# Questions about a minibinder for a bacterial single-stranded DNA-binding protein

The target is a bacterial single-stranded DNA-binding protein, possibly just one domain of it, and the binder is an 88-residue miniprotein. Every structure and binding effect here is a computer prediction, not a measurement.

Target sequence: MRTVNKVILIGNITRDPAIKTTENGKKVALFTIATNRYYKTAEGEQKSESEFTNCVAWGNLAERCEQFLTKGKLVYAEGRLKTRIIDKED

Starting design: GEYERVIELDDNRRLEIYLRVDDDDASLEIFLVSNDDDRRTRRIDVPGDKLLLIYKEDGKWYAYSVATNTVVLTADTLEELFEKLENQ

In silico complex, binder last:
């Protein structure tokens, strides 16, 4: 049975990507894409709302992210939504 | 607690990264953890050649594949480029 898990984002990189190398030597690029929506209030005031979506790239793509992505760049990203569960002590 | 930690990611492995707050701006790095934990965050896993830079040059708009180092779409306006991207 086929299912669909796809997210498409077009927006601006909020910061230079964080580039990490795992103990096995694989590269990981972590970056965040800002997207906006615009709407009017009941009083007619125009407003905007930003959504920040964290993205992960691996391997060769991560290496190229290090070379080509910087804060402010406009990007298209397509990927899979993945839920991460954090059990973190405070 | 504003620290970075990289843990090898494989099937079901954890990746935890924290980021500092700088004086001029705040940056937050998100991390990926095992699927059995009871806290949840959401991320987009961007595969292969599904990351494109969008830029304007000489009055035209371009979508450039980060993975393959090639231009994959052009358009005369940003709206037209978005339509092509949304329909591909």
């Amino acid at each position: 049975m086929r299912t669909v898990n796809k997210v498409i984002l077009i927006g601006n990189i909020t910061r230079d990507p964080a580039i990490k190398t795992t103990e096995n030597g694989k590269k990981v690029a972590l970056f965040t894409i800002a997207t906006n929506r615009y709407y009017k209030t009941a009083e007619g005031e125009q407003k905007s709302e930003s959504e920040f979506t964290n993205c992960v790239a691996w391997g060769n793509l991560a290496e190229r992210c290090e070379q080509f992505l910087t804060k402010g760049k406009l990007v298209y990203a397509e990927g899979r939504l993945k839920t991460r569960i954090i059990d973190k002590e405070d | 607690g504003e620290y970075e930690r990289v843990i090898e990611l494989d099937d079901n492995r954890r990746l935890e990264i924290y980021l500092r707050v700088d004086d001029d701006d705040a940056s937050l790095e998100i991390f990926l953890v095992s699927n059995d934990d009871d806290r949840r965050t959401r991320r987009i896993d961007v595969p292969g050649d599904k990351l494109l830079l969008i830029y304007k040059e000489d009055g035209k708009w371009y979508a450039y594949s980060v993975a393959t180092n090639t231009v994959v779409l052009t358009a005369d306006t940003l709206e037209e480029l978005f339509e092509k991207l949304e329909n591909q």

The starting design pairs its strands with the target's. Binder residues 43 to 46 form backbone hydrogen bonds with target Asn54, Val56, Arg80 and Lys82, while binder residues 50 to 54 run alongside target Leu74, Tyr76 and Glu78. Binder Ile44 and Leu51 nestle among largely nonpolar side chains, and the binder's helix rests on target Ile10 and Tyr76.

Each mutant is compared with the parent, the best design up to that point. Edits always refer to binder positions.

## The paired strands and nearby loops

Q: What happens with I30V and V33A in strand 3, plus D45N in strand 4?

A: Predicted binding is reduced, and the mutant cannot be placed reliably. In the parent, Ile30 grazes target Leu30, Val33 lies against target Ile86, and Asp45 forms a salt bridge with target Arg80. Neutral asparagine cannot keep that bridge, but the two shortened side chains may also matter.

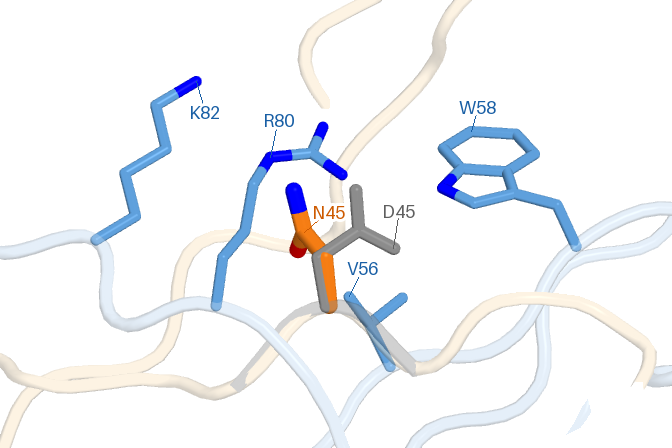
D45N near target Val56, Trp58, Arg80 and Lys82, with the old side chain gray, the new one orange and the target's residues blue. Each close-up shows one of several predicted models, with close polar atoms joined by dashes; the text follows the consensus of the predictions, so the two can differ.

Q: How do L32D in strand 3 and I54K in strand 5 fare?

A: The predicted effect is negative, again without a trustworthy pose. Binder Leu32 has no lasting target contact, whereas Ile54 lies against target Leu74 and Tyr76. Both edits trade a hydrophobic side chain for a charge, which could disturb the binder's fold or the interface.

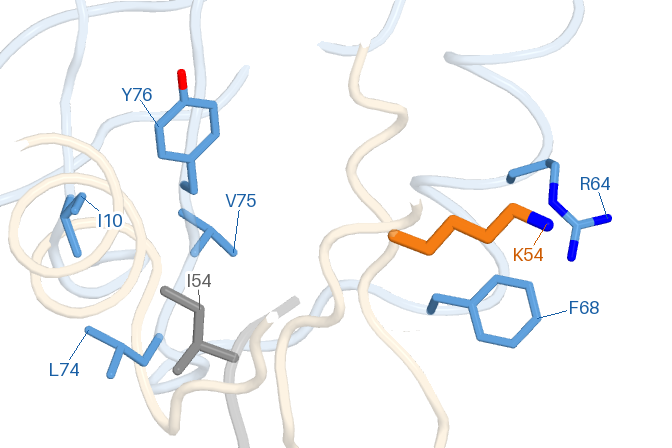
I54K, laid onto the parent's pose, near target Ile10, Leu74, Val75 and Tyr76.

Q: What about E8P in strand 1 with I44V in strand 4?

A: Predicted binding is essentially unchanged, so the parent stays. Binder position 8 makes no stable contact either way. Val44 keeps the backbone bonds to target Asn54 and Val56 and still reaches target Val7 and Gly79, but gives up isoleucine's other contacts, which seem dispensable.

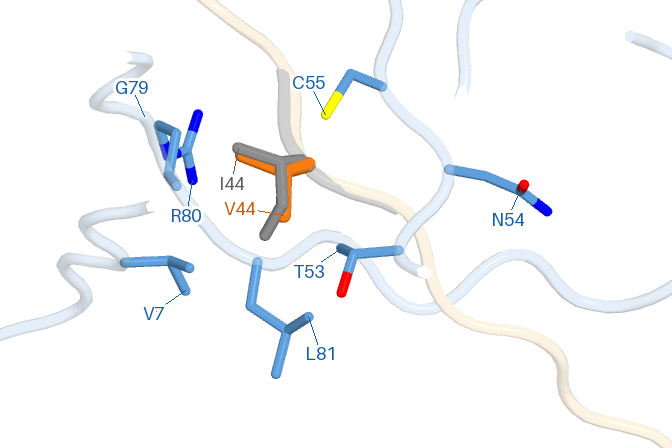
I44V among target Val7, Thr53, Cys55, Gly79 and Leu81.

Q: What comes of R40Y in a loop and L52F in strand 5?

A: The pair is computed to be favorable and is carried forward. Binder Arg40 touches target Thr83, while Tyr40 meets target Ile85 instead. Phe52 keeps leucine's backbone bond and contact with target Tyr76, now offering an aromatic partner. The pose also shifts, and binder Asp22 and Glu29 gain salt bridges to target Arg84, so neither edit can be credited alone.

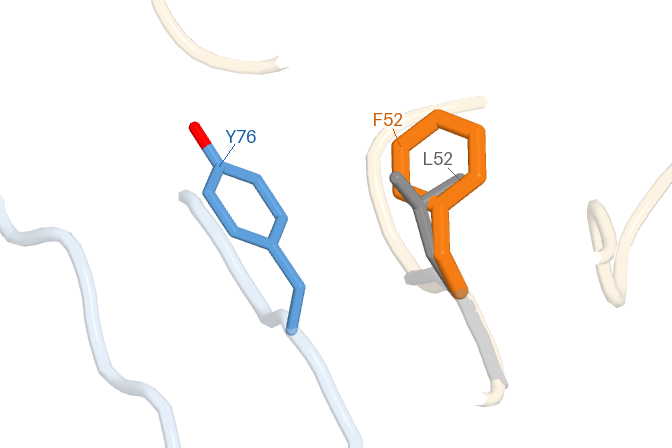
L52F beside target Tyr76.

Q: What does V46A do, just after strand 4?

A: Predicted binding is greatly reduced, and no dependable pose remains. Binder Val46 bonds through its backbone to target Val56. Alanine could make the same bond, so the likely loss is valine's branched side chain, which favors an extended backbone and may fill nonpolar space here.

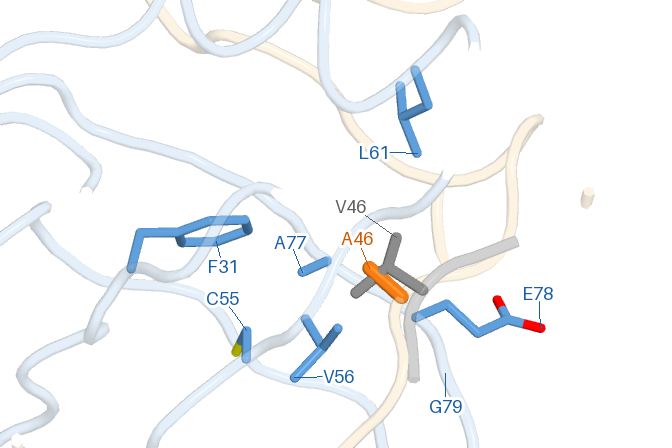
V46A near target Phe31, Cys55, Val56, Leu61 and Ala77.

Q: And R43T, in strand 4?

A: Predicted binding is improved, and this mutant becomes the parent. Binder Arg43 holds a positive charge close to target Lys82. Threonine removes it while keeping the backbone bond to Lys82 and the contacts with target Asn54 and Val56. Less repulsion and threonine's preference for strands plausibly explain the gain, which comes despite binder Asp22 losing its salt bridge.

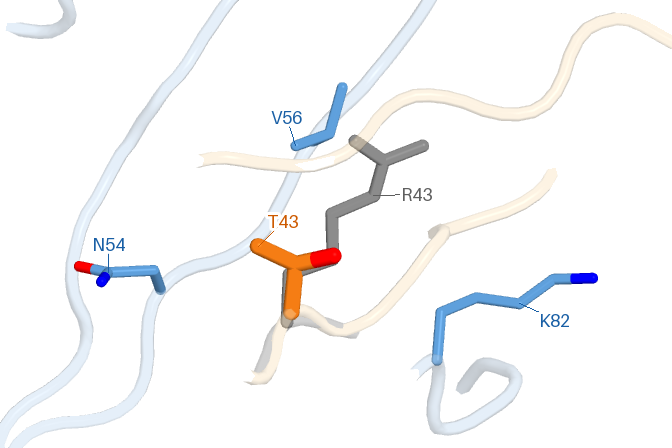
R43T beside target Asn54, Val56 and Lys82.

Q: How does I44V behave when paired with R5E in strand 1?

A: The predicted effect is positive, and both edits are kept. Binder Glu5 loses arginine's salt bridge to target Glu23, but touches target Thr22 and hydrogen-bonds to the backbone of Glu23, despite their like charges. Val44 retains its backbone bonds while withdrawing from target Arg80 and Leu81. I44V earlier appeared in a neutral mutant, which hints at a role for Glu5, though the parents differ.

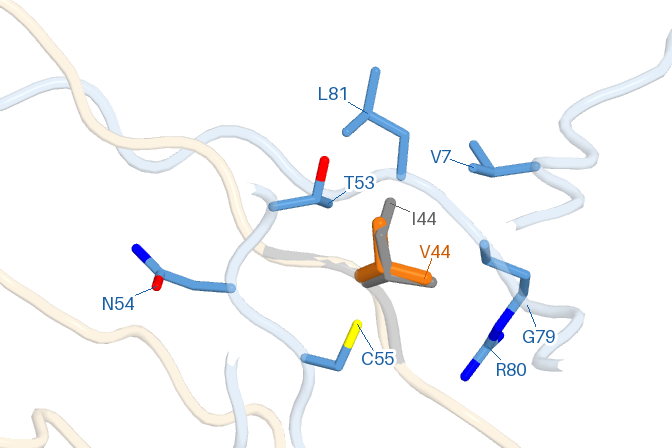
I44V near target Val7, Thr53, Cys55 and Gly79.

## The target's helix and aromatic side chains

Q: What follows from R13L in strand 2 and V66T in a loop?

A: The combination is computed to be strongly unfavorable. Leu13 removes a like charge near target Arg15 but makes no lasting contact. Binder Val66 leans on Leu61 and Arg64 of the target's helix, which the more polar threonine only brushes. Binder Leu53 also loses target Leu69 and Lys73. Looser nonpolar packing is a plausible cause, though the edits are not separated.

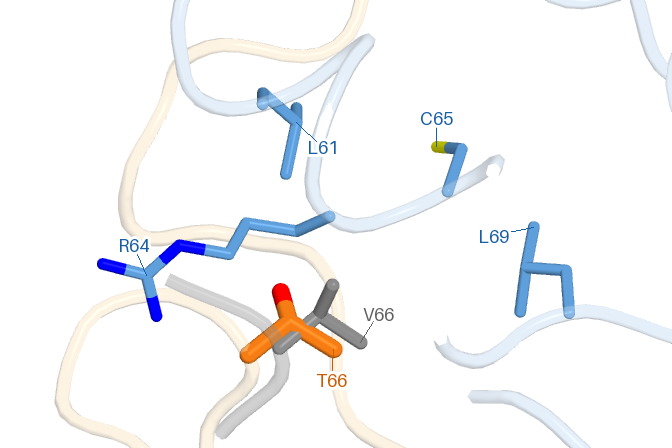
V66T near target Leu61, Arg64, Cys65 and Leu69.

Q: What is the effect of L53R in strand 5 with F82Y in the helix?

A: Predicted binding is reduced. Binder Arg53 keeps leucine's contacts with target Leu69 and Lys73 but brings a positive charge near that lysine. Tyr82 still touches target Ile10 and adds target Tyr76. The repulsion may outweigh the extra contact.

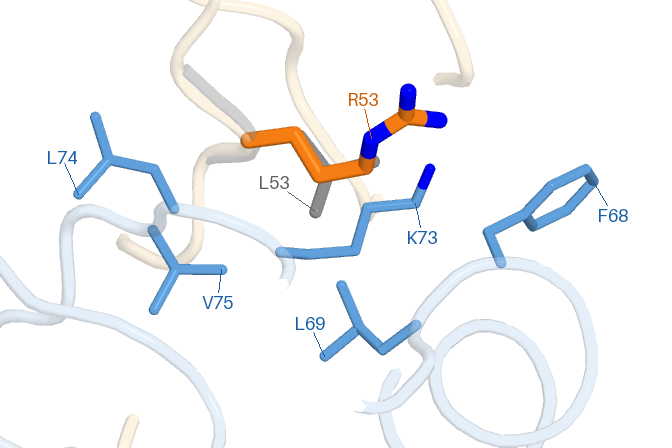
L53R near target Phe68, Leu69 and Lys73.

Q: How do L28F in strand 3 and F52V in strand 5 turn out?

A: Their predicted effect is negative. Binder position 28 still touches target Trp58, and position 52 keeps its backbone bond and contact with target Tyr76. Nearby, binder Ile54 loses target Val75. Valine may cover Tyr76 less well, or phenylalanine may crowd Trp58; the contacts do not settle it.

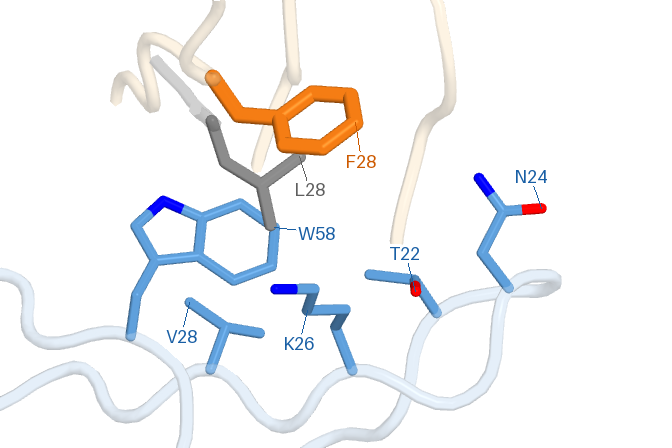
L28F near target Thr22, Val28 and Trp58.

Q: What about E16D in strand 2 with L28T?

A: Predicted binding stays about the same, and neither edit is kept. The shorter Asp16 preserves the salt bridge to target Arg84 and now lies against it. Thr28 still meets target Trp58, suggesting that this position tolerates a smaller, more polar residue.

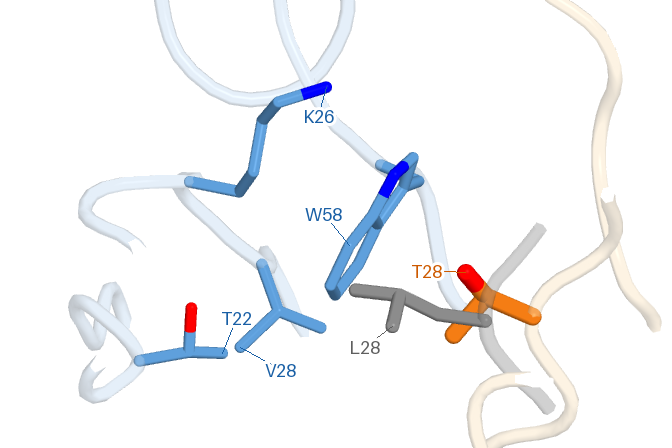
L28T near target Thr22, Val28 and Trp58.

Q: What do F31Y in strand 3 and F52H do?

A: Together they are computed to be unfavorable. Binder Phe31 lies along target Lys82, Thr83 and Arg84, but tyrosine holds none of these contacts. His52 keeps the backbone bond to target Tyr76 and loses the side-chain packing. Either loss could contribute.

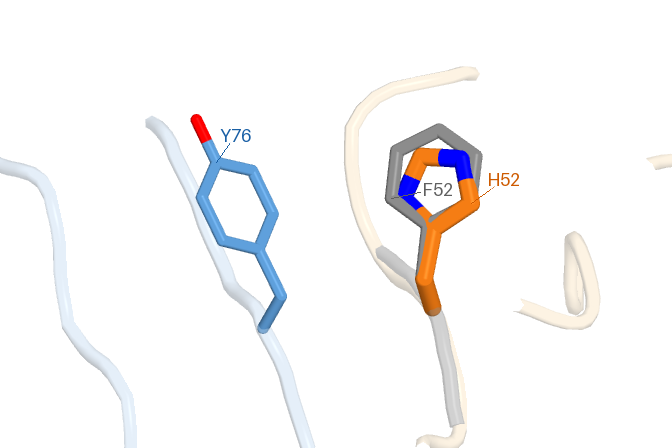
F52H beside target Tyr76.

## Strand 4 and its surroundings

Q: How does F52H fare alongside D45E and the loop edit G48E?

A: Predicted binding is about unchanged, and the parent stands. His52 again loses its packing against target Tyr76. Binder Glu45 keeps the salt bridge to target Arg80 and adds packing against it and Val56. Glu48 hydrogen-bonds to target Asn60, where glycine only skims Leu61. These gains may offset the histidine, or it may cost little.

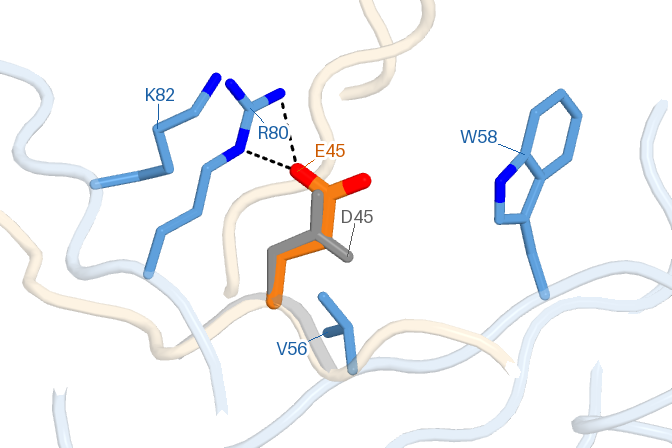
D45E near target Val56, Trp58, Arg80 and Lys82.

Q: What results from T43Y with F52L?

A: The predicted effect is negative. Binder Tyr43 keeps its backbone bond and touches target Asn54, Val56 and Lys82, where threonine touches Cys55 and Val56. Leu52 still meets target Tyr76, but binder Ile54 loses target Val75 and Tyr76. Extra bulk at 43 or the missing ring at 52 could be responsible.

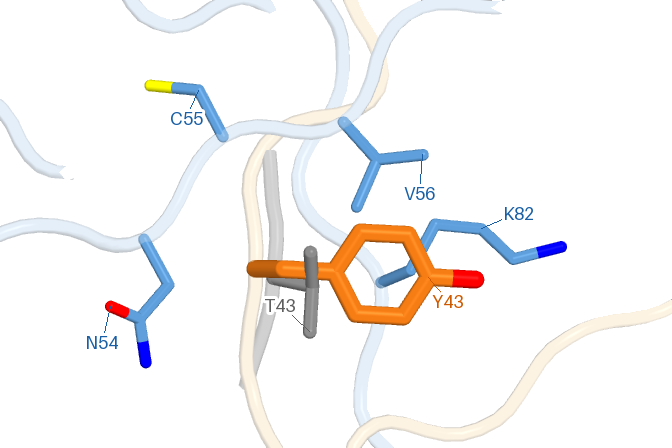
T43Y near target Asn54, Cys55, Val56 and Lys82.

Q: What happens with I30A in strand 3 and F82K in the helix?

A: Predicted binding is improved, and both edits pass to the new parent. Binder Ala30 keeps target Trp58 but loses isoleucine's contacts with Val28 and Val56. Binder Lys82, like phenylalanine, touches target Ile10. Elsewhere, binder Tyr18, Glu29 and Val33 gain contacts with target Arg84, Lys82 and Ile86, respectively. The binder may settle differently, since the edited sites themselves do not explain the gain.

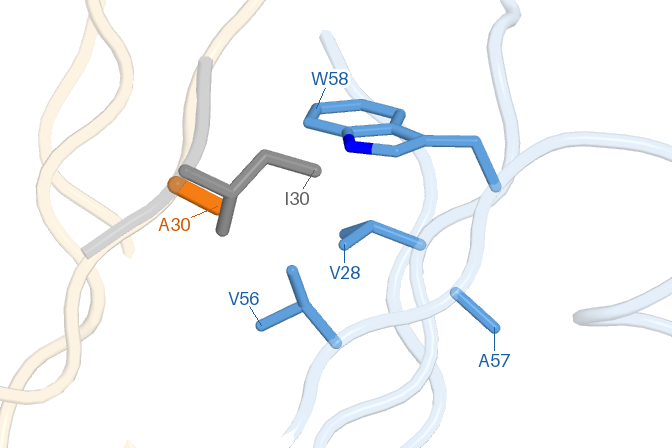
I30A near target Val28, Val56 and Trp58.

Q: What about I7F in strand 1 with the loop edits R42P and G48E?

A: The set is computed to be favorable and is carried forward. Binder Phe7 keeps the contact with target Lys20, Pro42 keeps target Leu81 and Thr83, and Glu48 only brushes target Asn60 and Leu61. Binder Tyr40 gains target Arg84 and Ile86. Proline may stiffen the loop, and it removes a positive charge near a basic stretch of the target, but no edit is isolated.

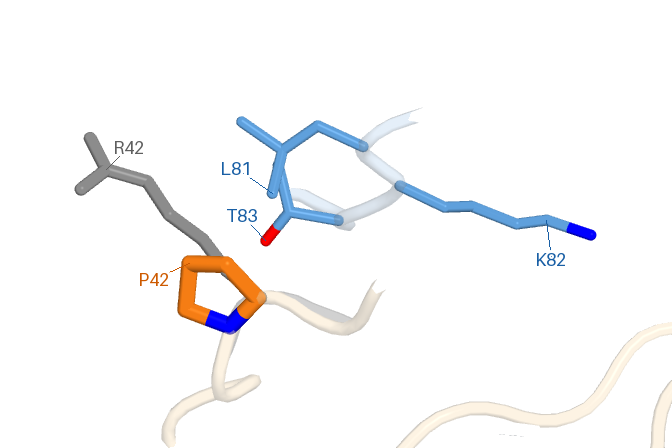
R42P near target Leu81, Lys82 and Thr83.

## Around target Tyr76 and Glu78

Q: How do Y18F in strand 2 and E86L in the helix compare with the parent?

A: There is no clear change in predicted binding. Binder Phe18 lies against target Arg84 as tyrosine does, so the hydroxyl seems unnecessary. Leu86 settles against target Ile8, which glutamate only grazes, while binder Ile54 loses target Tyr76. Neither edit is kept.

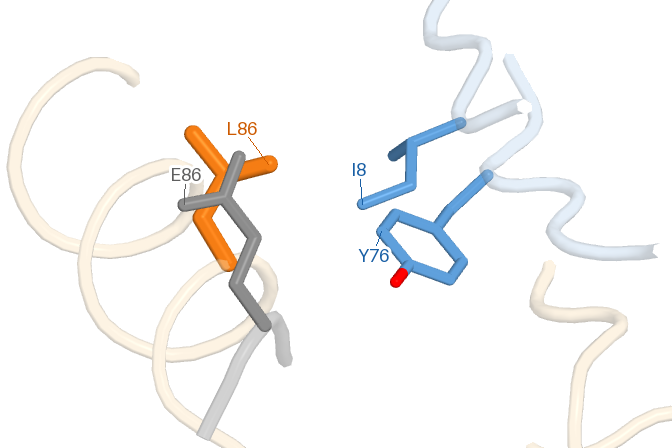
E86L near target Ile8 and Tyr76.

Q: And L53Y with I54V, both in strand 5?

A: Predicted binding remains level, so the parent stays. Binder Tyr53 keeps target Lys73 and adds Phe68. Val54 preserves the backbone bond to target Leu74 and the contacts with Leu74, Val75 and Tyr76. These positions appear to accept some variation among uncharged, largely hydrophobic residues.

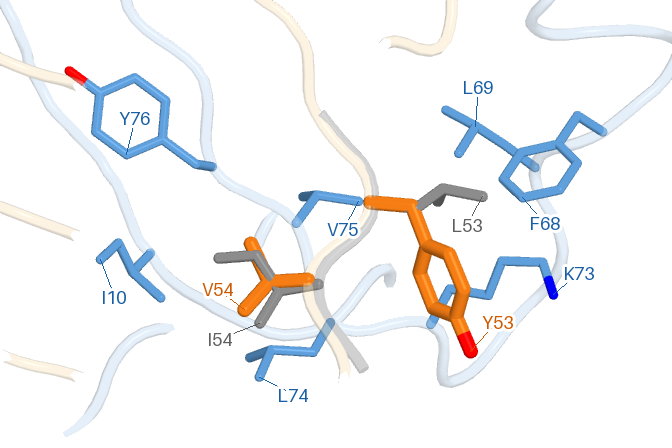
I54V and L53Y near target Phe68, Lys73, Leu74, Val75 and Tyr76.

Q: What does the loop edit P47S do?

A: Its predicted effect is negative. Binder Pro47 only skims the target, and serine gains a backbone hydrogen bond to target Glu78. However, the salt bridges from binder Asp45 to target Arg80 and from binder Lys50 to Glu78 disappear. Proline probably holds the loop in a shape that positions both.

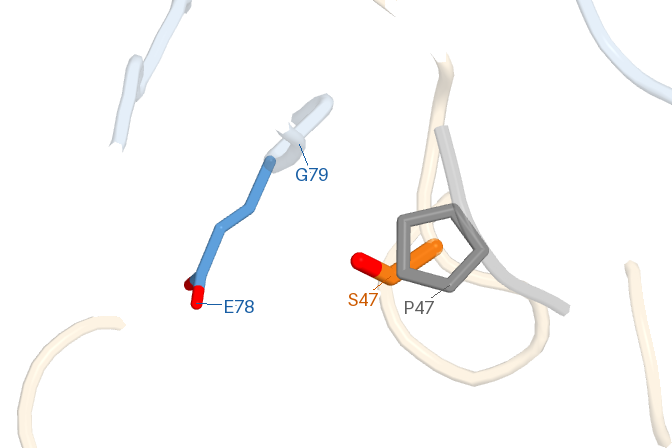
P47S beside target Glu78 and Gly79.

## The best design and what the target wants

The best design carries R5E, I7F, I30A, R40Y, R42P, R43T, I44V, G48E, L52F and F82K. Its predicted binding is greatly improved over the start, and its interface is modelled with confidence.

Final design: GEYEEVFELDDNRRLEIYLRVDDDDASLEAFLVSNDDDRYTPTVDVPEDKLFLIYKEDGKWYAYSVATNTVVLTADTLEELKEKLENQ

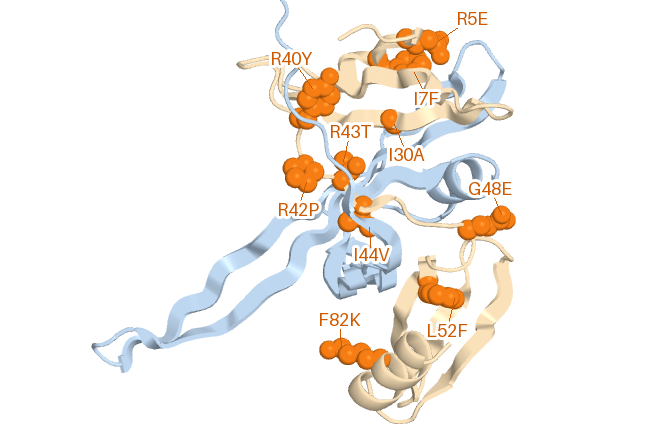
The whole final complex, with the target pale blue, the binder pale orange and side chains that differ from the start as orange spheres.

The predictions favor a binder that preserves backbone pairing through its residues 43 to 46 and 50 to 54. Single edits give the clearest guidance: threonine over arginine at 43, beside target Lys82; valine over alanine at 46; and proline over serine at 47. Position 44 accepts valine or isoleucine.

Combined edits give softer support for an acidic residue at binder position 45, facing target Arg80, and for phenylalanine at 31 and 52. They also favor hydrophobic side chains at 53, 54 and 66, which join Leu51 against the target's helix and the strand bearing Tyr76.

The predictions argue against positive charges next to target Lys73 or Lys82, against polar or charged replacements at binder positions 54 and 66, and against loosening the loop after strand 4. Added contacts alone do not guarantee better predicted binding.